# Side-chain swaps in a minibinder against HPr

The target is HPr from the Terrabacteria group, a small phosphocarrier protein that relays a phosphoryl group during bacterial sugar uptake.

Target sequence: MEKNVTIINETGLHARPASMFVKKASEFKSSVELIHNGEKVNAKSIMGIMKLGLAKGTEVTIVTNGEDEELALNSMVELVENGFGEK

The site is mostly helical. One stretch runs from T11 and H14 through A15, R16, S19, V22 and K23 to S26. The other includes S45, I46, M47, G48, M50 and K51. Together they offer a mix of hydrophobic, small polar and positively charged side chains.

The binder is a helical miniprotein of 94 residues, with this starting sequence: SERERRMRRLARELRRLAREEGVDRAMDFMIRVGRRLLELNGEEYNFDHFRRGVEEERARSGDDEFEDFLVTFLENLMEEKGPEEVDRAMAEAR

Computed backbone of the complex, before any changes:
Amino acid sequence: MEKNVTIINETGLHARPASMFVKKASEFKSSVELIHNGEKVNAKSIMGIMKLGLAKGTEVTIVTNGEDEELALNSMVELVENGFGEK
Amino acid sequence: SERERRMRRLARELRRLAREEGVDRAMDFMIRVGRRLLELNGEEYNFDHFRRGVEEERARSGDDEFEDFLVTFLENLMEEKGPEEVDRAMAEAR
């Protein structure tokens, strides 16, 4: 399953939001990937996610595949759309 | 399991460091751990970006909030690299 989302928090996908994103992704059995500009990154990799350093306003695709893929997708999308609890 | 026990031990050691010597000392320690792991994977060119991200988080967080970030970051590293590799990197960073 997949969905496009836009980064809305002021600091984007940096250290703390990145750690929250990775921690949430790791709670699911499904694979979770983030796609930006054709580059696929494992959402369970803190080193990979921090390397992206995505800014506010960036559109990305979240892709989930597995047993709990729908719950995983909905949870990851909600985290991004809530701005990682930041605003 | 032995994996889970090691992960919990390493997290407790980091929290003890933060409480006994301060979160800034724990930050410096984790920055060294991250640098070592980047070096081992041929990714040292990402170190400045990584370090800057951690330092920015320090600047915007209170001590308790920053300690929680460091522990979450360590847990994420252990899930990605395995707790044994992280344990070795932590030992070298001491």

All structures and outcomes here come from computation, not measurement. Each step makes one or more swaps in the running best and is judged against it.

## Helix 4 and the target's polar groups

Step 1 makes the binder swap E80L, which is predicted to be severely damaging. E80 hydrogen-bonds to the target's S45 and to the backbone of I46 and M47, while resting against S45 and M47. A carboxylate is a natural partner for a hydroxyl and for exposed backbone amides, and leucine cannot make such bonds. The variant has no reliably modelled binding position, plausibly because this anchor is gone. E80 stays.

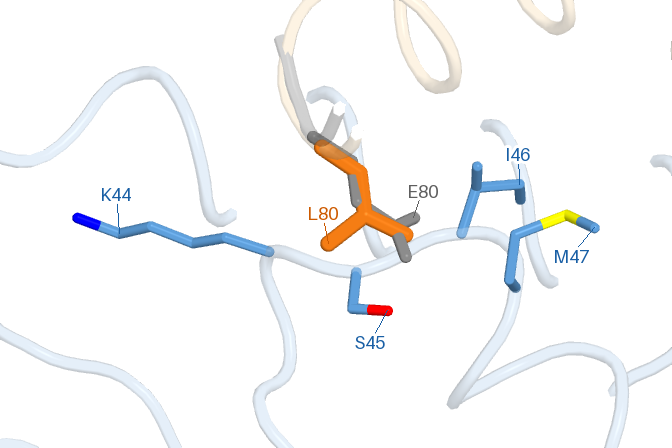
E80L is laid onto the earlier design's pose, with the old side chain gray, the new one orange and target residues K44, S45, I46 and M47 blue. The close-ups each come from a single predicted structure, whose polar contacts are dashed; the description keeps to bonds found in a majority of the models.

Step 2, E79N, outperforms the starting design by a wide margin in silico. The binder's E79 has no lasting contact with HPr, and asparagine only grazes the target's S26. Removing a charge beside E80 may suit this part of the helix, but so light a contact does not explain so large a gain. The variant becomes the running best.

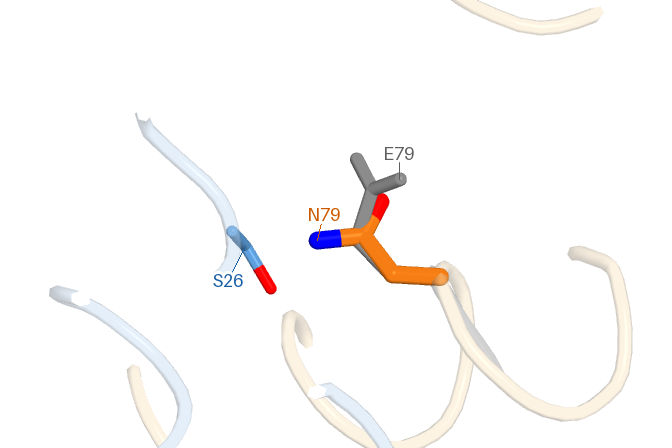
E79N is shown with the target's S26.

In step 3, N76D is expected to hurt badly. The binder's N76 hydrogen-bonds to the backbone of the target's S19 and lies against V22 and I46. Aspartate still bonds to S19, touches I46 and adds a salt bridge to K23, but it leaves V22. The binder's F69 and T72 also come away from S19, and its H49 loses a bond to the target's M50 backbone. Asparagine can donate a hydrogen bond where aspartate cannot, so the neutral amide may seat the helix better. N76 is retained.

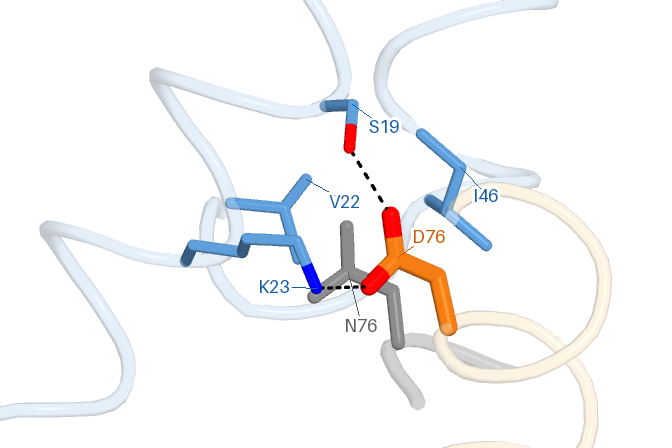
N76D is shown among the target's S19, V22, K23 and I46.

Step 4 tries E65Q, which is predicted to be tolerated, with no gain. Although the binder's E65 forms a salt bridge with the target's R16 in the starting model, it only brushes R16 in the running best. Glutamine does the same, so there seems to be little charge pairing to lose. The swap is not kept.

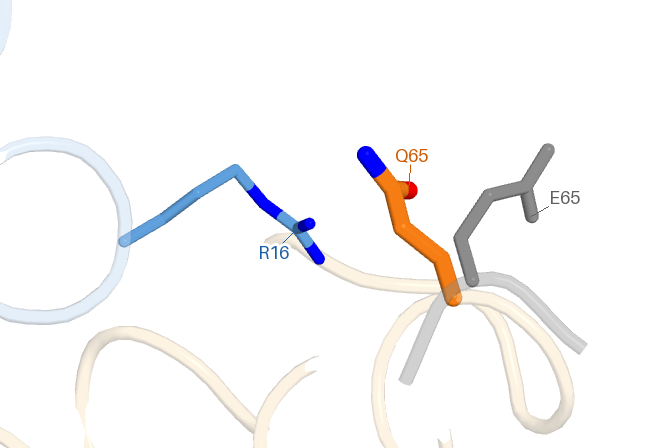
E65Q is shown beside the target's R16.

## The surface from the target's R16 to K51

Step 5, V54M, underperforms heavily in silico. The binder's V54 makes no consistent contact with HPr, whereas the longer methionine reaches the target's M50, as the binder's F69 now does too. However, the binder's E57 loses its packing and salt bridge with the target's R16, and the bond from H49 to the M50 backbone disappears. The added bulk probably buys hydrophobic contact at the cost of the surrounding fit. V54 remains.

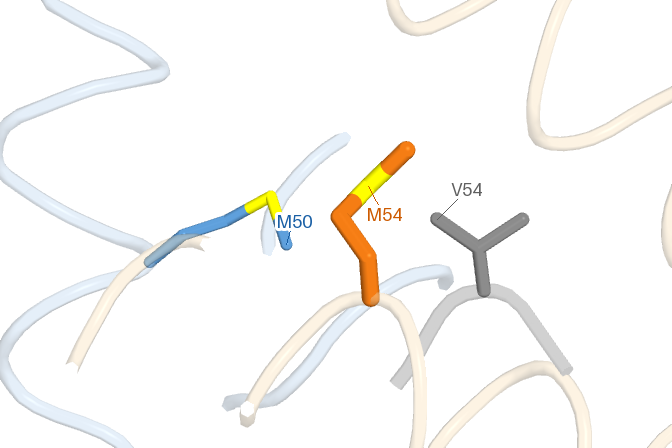
V54M is shown with the target's M50.

Step 6 combines V23L+G34V in helix 2, and predicted binding is essentially unchanged. Binder position 23 stays out of the interface, and position 34 only skims the target's M47 with either residue. Elsewhere, the binder's Y45 settles against the target's K51, and its H49 trades the M50 backbone bond for bonding and packing with the target's H14. The rearrangement brings no net benefit, and neither swap is carried forward.

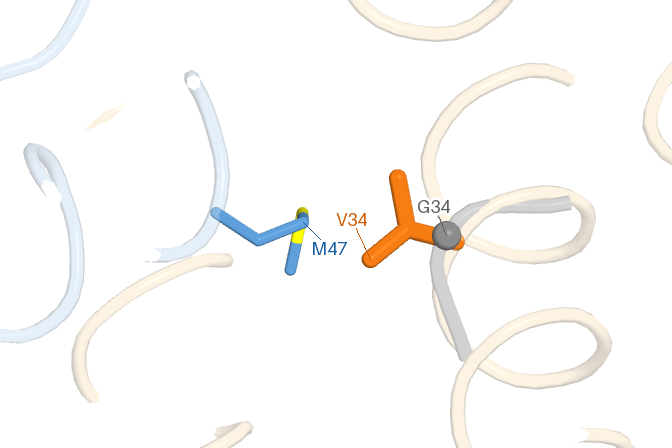
G34V is shown near the target's M47.

For step 7 the swap is F69E, and it is predicted to be highly damaging. The binder's F69 lays its ring against the target's A15, R16 and S19. Glutamate could in principle pair with R16, yet no dependable complex emerges. The patch appears to need a broad nonpolar surface over the alanine methyl and the arginine's carbon chain. The running best keeps F69.

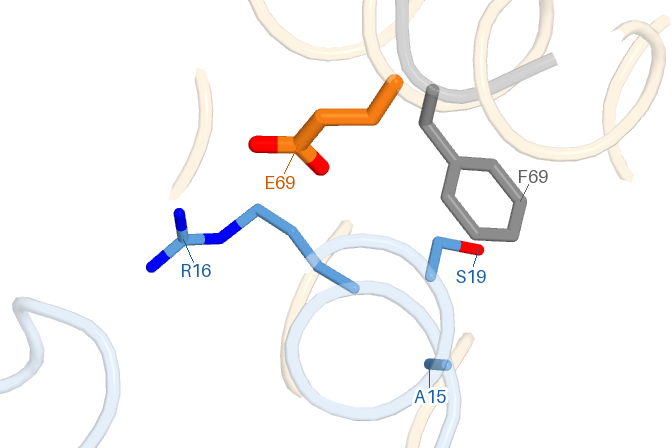
F69E is shown facing the target's A15, R16 and S19.

Step 8 introduces N46L, which is expected to help. The binder's N46 makes only glancing contact with the target's K51, while leucine packs against it. Lysine carries its charge at the end of a long hydrocarbon stem, which likely suits a nonpolar neighbour. Nearby, the binder's H49 gains packing with the target's M50, and its F50 with the target's M47. N46L joins E79N in the running best.

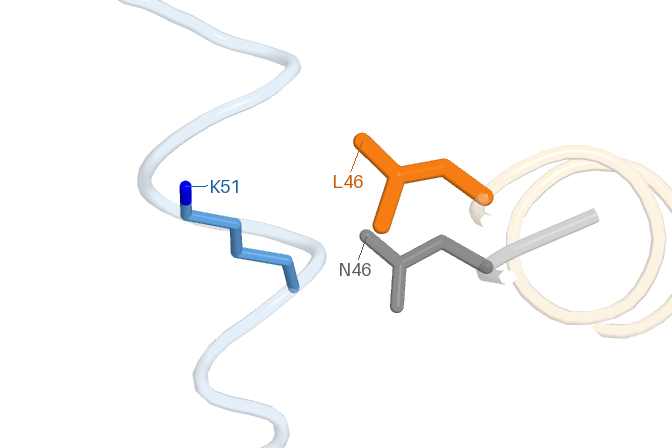
N46L is shown alongside the target's K51.

Step 9, F69N, underperforms by a large margin in silico. In the running best, the binder's F69 covers the target's A15 and R16. With asparagine there, the binder cannot be placed with confidence. Since a neutral polar residue fares as poorly as glutamate, loss of the large hydrophobic ring is a likelier cause than charge. The swap is dropped.

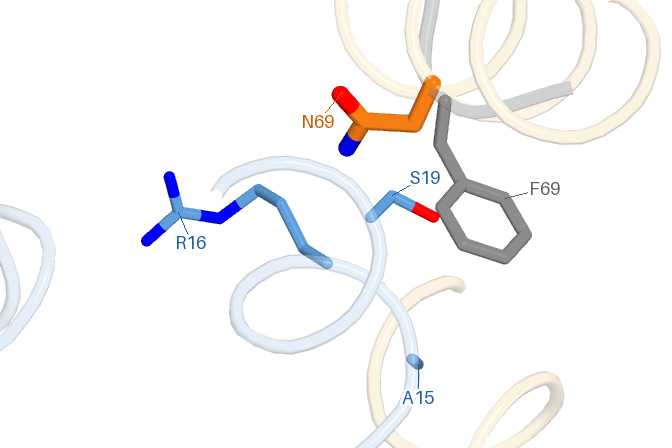
F69N is shown with the target's A15, R16 and S19.

## Helix 2 and the patch around the target's I46 and M47

In step 10, M30L is predicted to be neutral. Neither methionine nor leucine at this binder position keeps contact with HPr. Exchanging similar hydrophobic residues away from the interface presumably leaves the binding face as it is. The running best is unchanged.

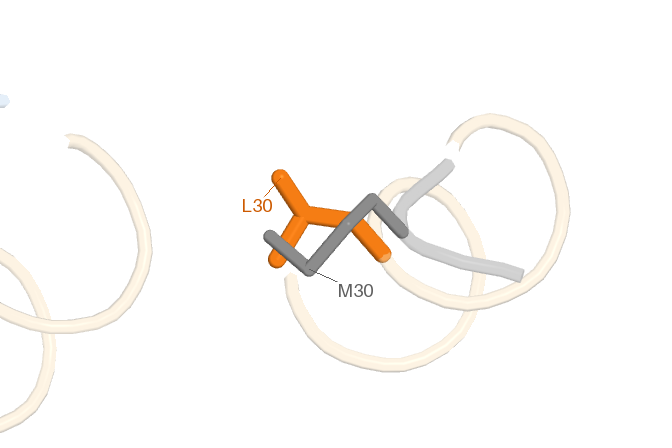
M30L is shown with no target residue close enough to draw.

Step 11 pairs L38A+F73I and is predicted to be advantageous. Both binder side chains shrink. A38 still meets the target's M47, while I73 keeps the contact that phenylalanine makes with I46 but gives up M50. The binder's L46 now reaches the target's M47, its N79 rests on S26, and its E75 forms a salt bridge with K23. In exchange, the binder's H49 leaves M50, and its E80 loses the bond to the I46 backbone.

Less bulk may let the helices settle more comfortably over this hydrophobic patch, though neither swap can be credited alone. Both enter the running best.

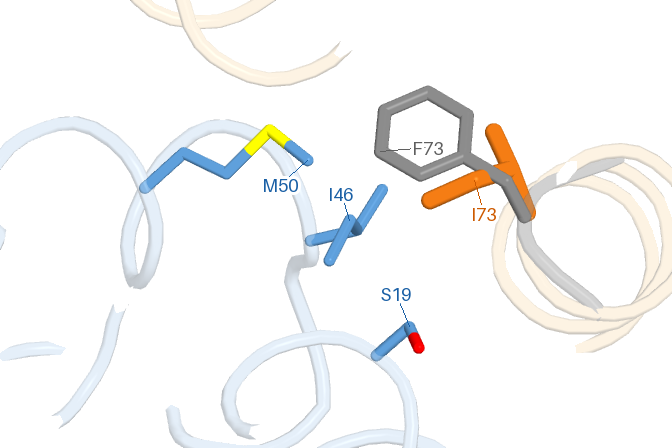
F73I is shown with the target's S19, I46 and M50.

Step 12, I73V, performs on a par with the running best in silico. The shorter valine no longer packs against the target's I46 and just grazes S19. The binder's F69 gains contact with the target's M50, while its E75 loses the salt bridge to K23. These shifts may offset each other, suggesting some latitude in size at position 73. Isoleucine stays.

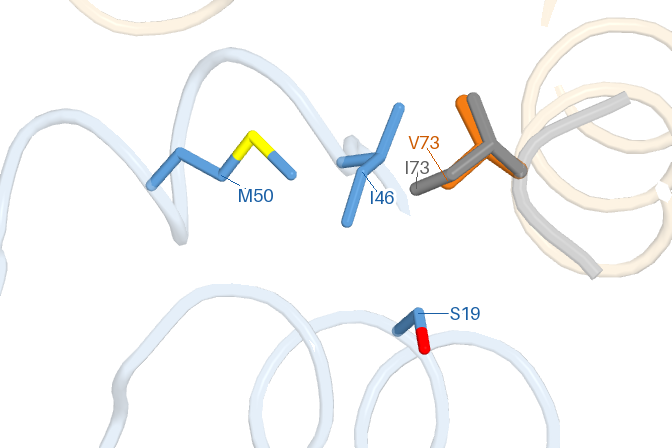
I73V is shown near the target's S19, I46 and M50.

Step 13 applies A38L+L46E, a combination expected to hurt. Binder position 38 touches the target's M47 either way. The binder's L46 spans the target's M47, G48 and K51, whereas glutamate holds only K51, albeit with a salt bridge. The binder's F50 gains packing with M50 and its E80 regains the I46 backbone bond, but these do not compensate. Lost nonpolar coverage at 46, restored bulk at 38, or both could be responsible. Neither swap is kept.

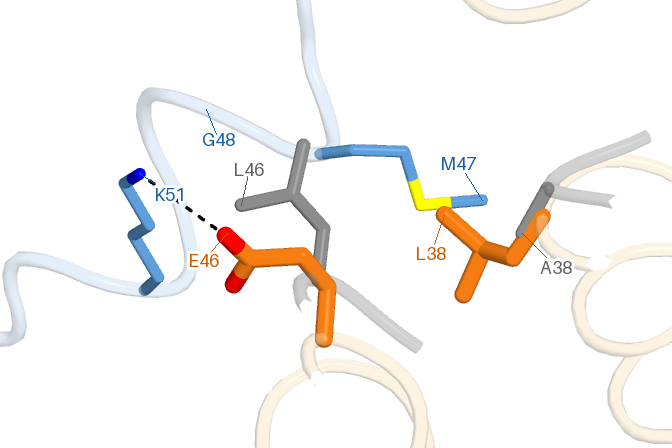
A38L+L46E is shown with the target's M47, G48 and K51.

## Helices 3 and 4 and their connecting loop

Step 14 tests E75Q, which is predicted to make no real difference. The binder's E75 forms a salt bridge with the target's K23, and glutamine leaves only a faint contact. Meanwhile, the binder's Y45 gains packing against the target's K51. Either that offsets the loss or the bridge contributes little, as is common for charge pairs exposed to water. E75 remains.

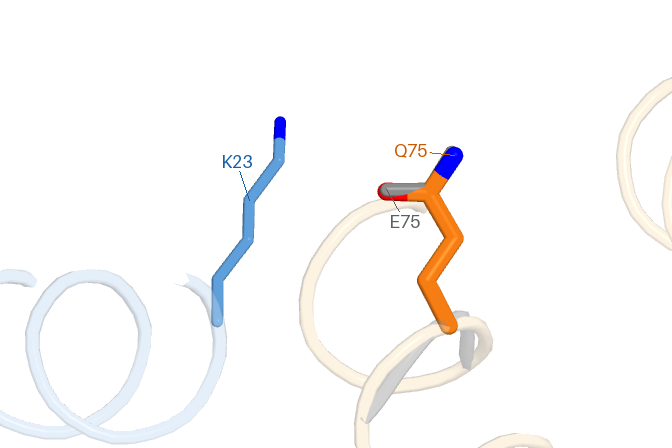
E75Q is shown beside the target's K23.

With F69S+E80R, step 15 underperforms drastically in silico. Before the swaps, the binder's F69 covers the target's A15, R16 and S19, and its E80 bonds to and rests on S45. Afterwards, no trustworthy bound arrangement is found. Serine removes the ring, and arginine reverses the charge facing S45. Steps 1, 7 and 9 suggest that both positions are sensitive, but this step cannot divide the blame. The pair is discarded.

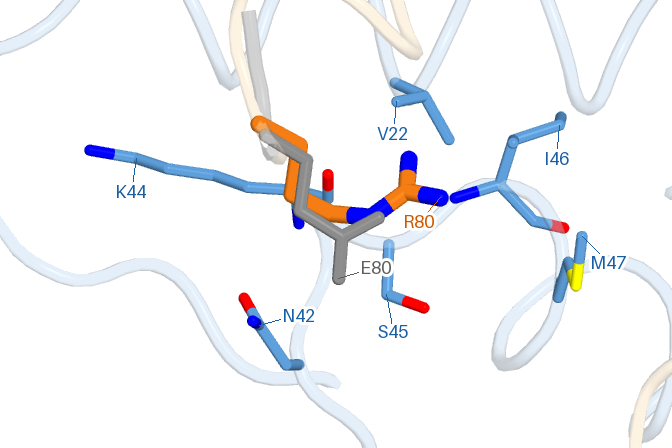
E80R is laid onto the earlier design's pose, with the target's V22, N42, K44, S45, I46 and M47.

In step 16, H49M is expected neither to help nor to hurt. Histidine and methionine at this binder position both lie against the target's K51. The binder also gains contacts from F50 to the target's M50, and from S61 and E65 to its R16, without any predicted benefit. Simple packing, which either side chain supplies, seems to be enough here. H49 is retained.

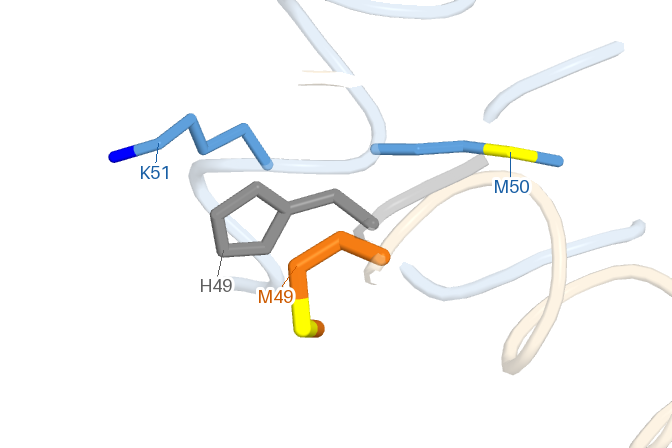
H49M is shown with the target's M50 and K51.

Step 17, S61A, is predicted to be tolerated but no better. The binder's loop residue S61 lightly touches the target's R16, and alanine makes no lasting contact. The salt bridge with R16 passes from the binder's E57 to its E65, which loses its own backbone bond to that arginine. One acidic neighbour can apparently stand in for another. S61 stays.

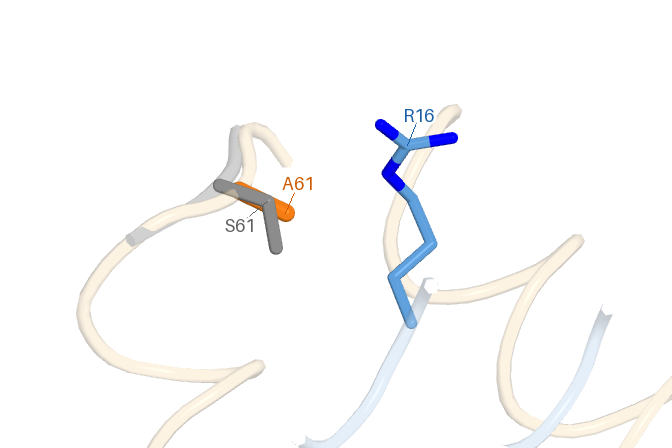
S61A is shown near the target's R16.

## The whole interface

The best design overall carries L38A+N46L+F73I+E79N and greatly outperforms the start in silico, with a confidently modelled interface.

Final sequence: SERERRMRRLARELRRLAREEGVDRAMDFMIRVGRRLAELNGEEYLFDHFRRGVEEERARSGDDEFEDFLVTILENLMNEKGPEEVDRAMAEAR

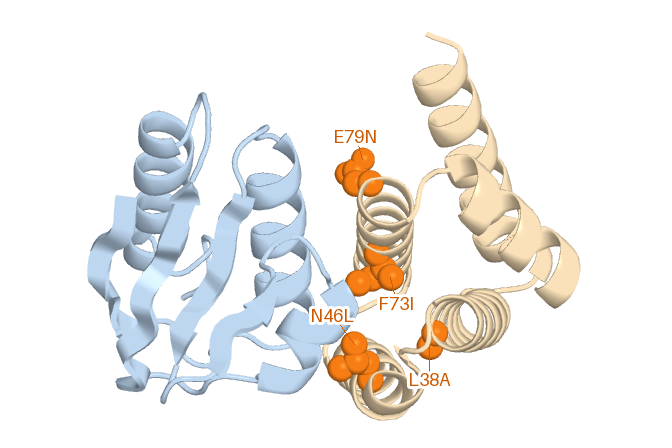
The final complex shows the target in pale blue and the binder in pale orange, with side chains that differ from the start as orange spheres.

The predictions favor a binder anchored through helix 4. It has a large hydrophobic ring at 69 over the target's A15, R16 and S19, a neutral amide at 76 by the S19 backbone, and a carboxylate at 80 facing S45. Asparagine is strongly preferred to glutamate at binder position 79, for reasons the contacts leave unclear.

Around these anchors, the predictions favor leucine at 46 across the target's M47, G48 and K51, and the smaller pairing of alanine at 38 and isoleucine at 73 against M47 and I46. An acidic partner for the target's R16 also appears worth keeping. Binder positions 23, 30, 34, 49, 61, 65 and 75 accept the swaps tried without benefit.

The changes to avoid, by these predictions, are polar residues at 69, aspartate at 76, leucine and probably arginine at 80, and the extra length of methionine at 54. Although this site carries several positive charges, none of the variants that add an acid near them is expected to help, and well-fitted packing and hydrogen bonds appear to matter more.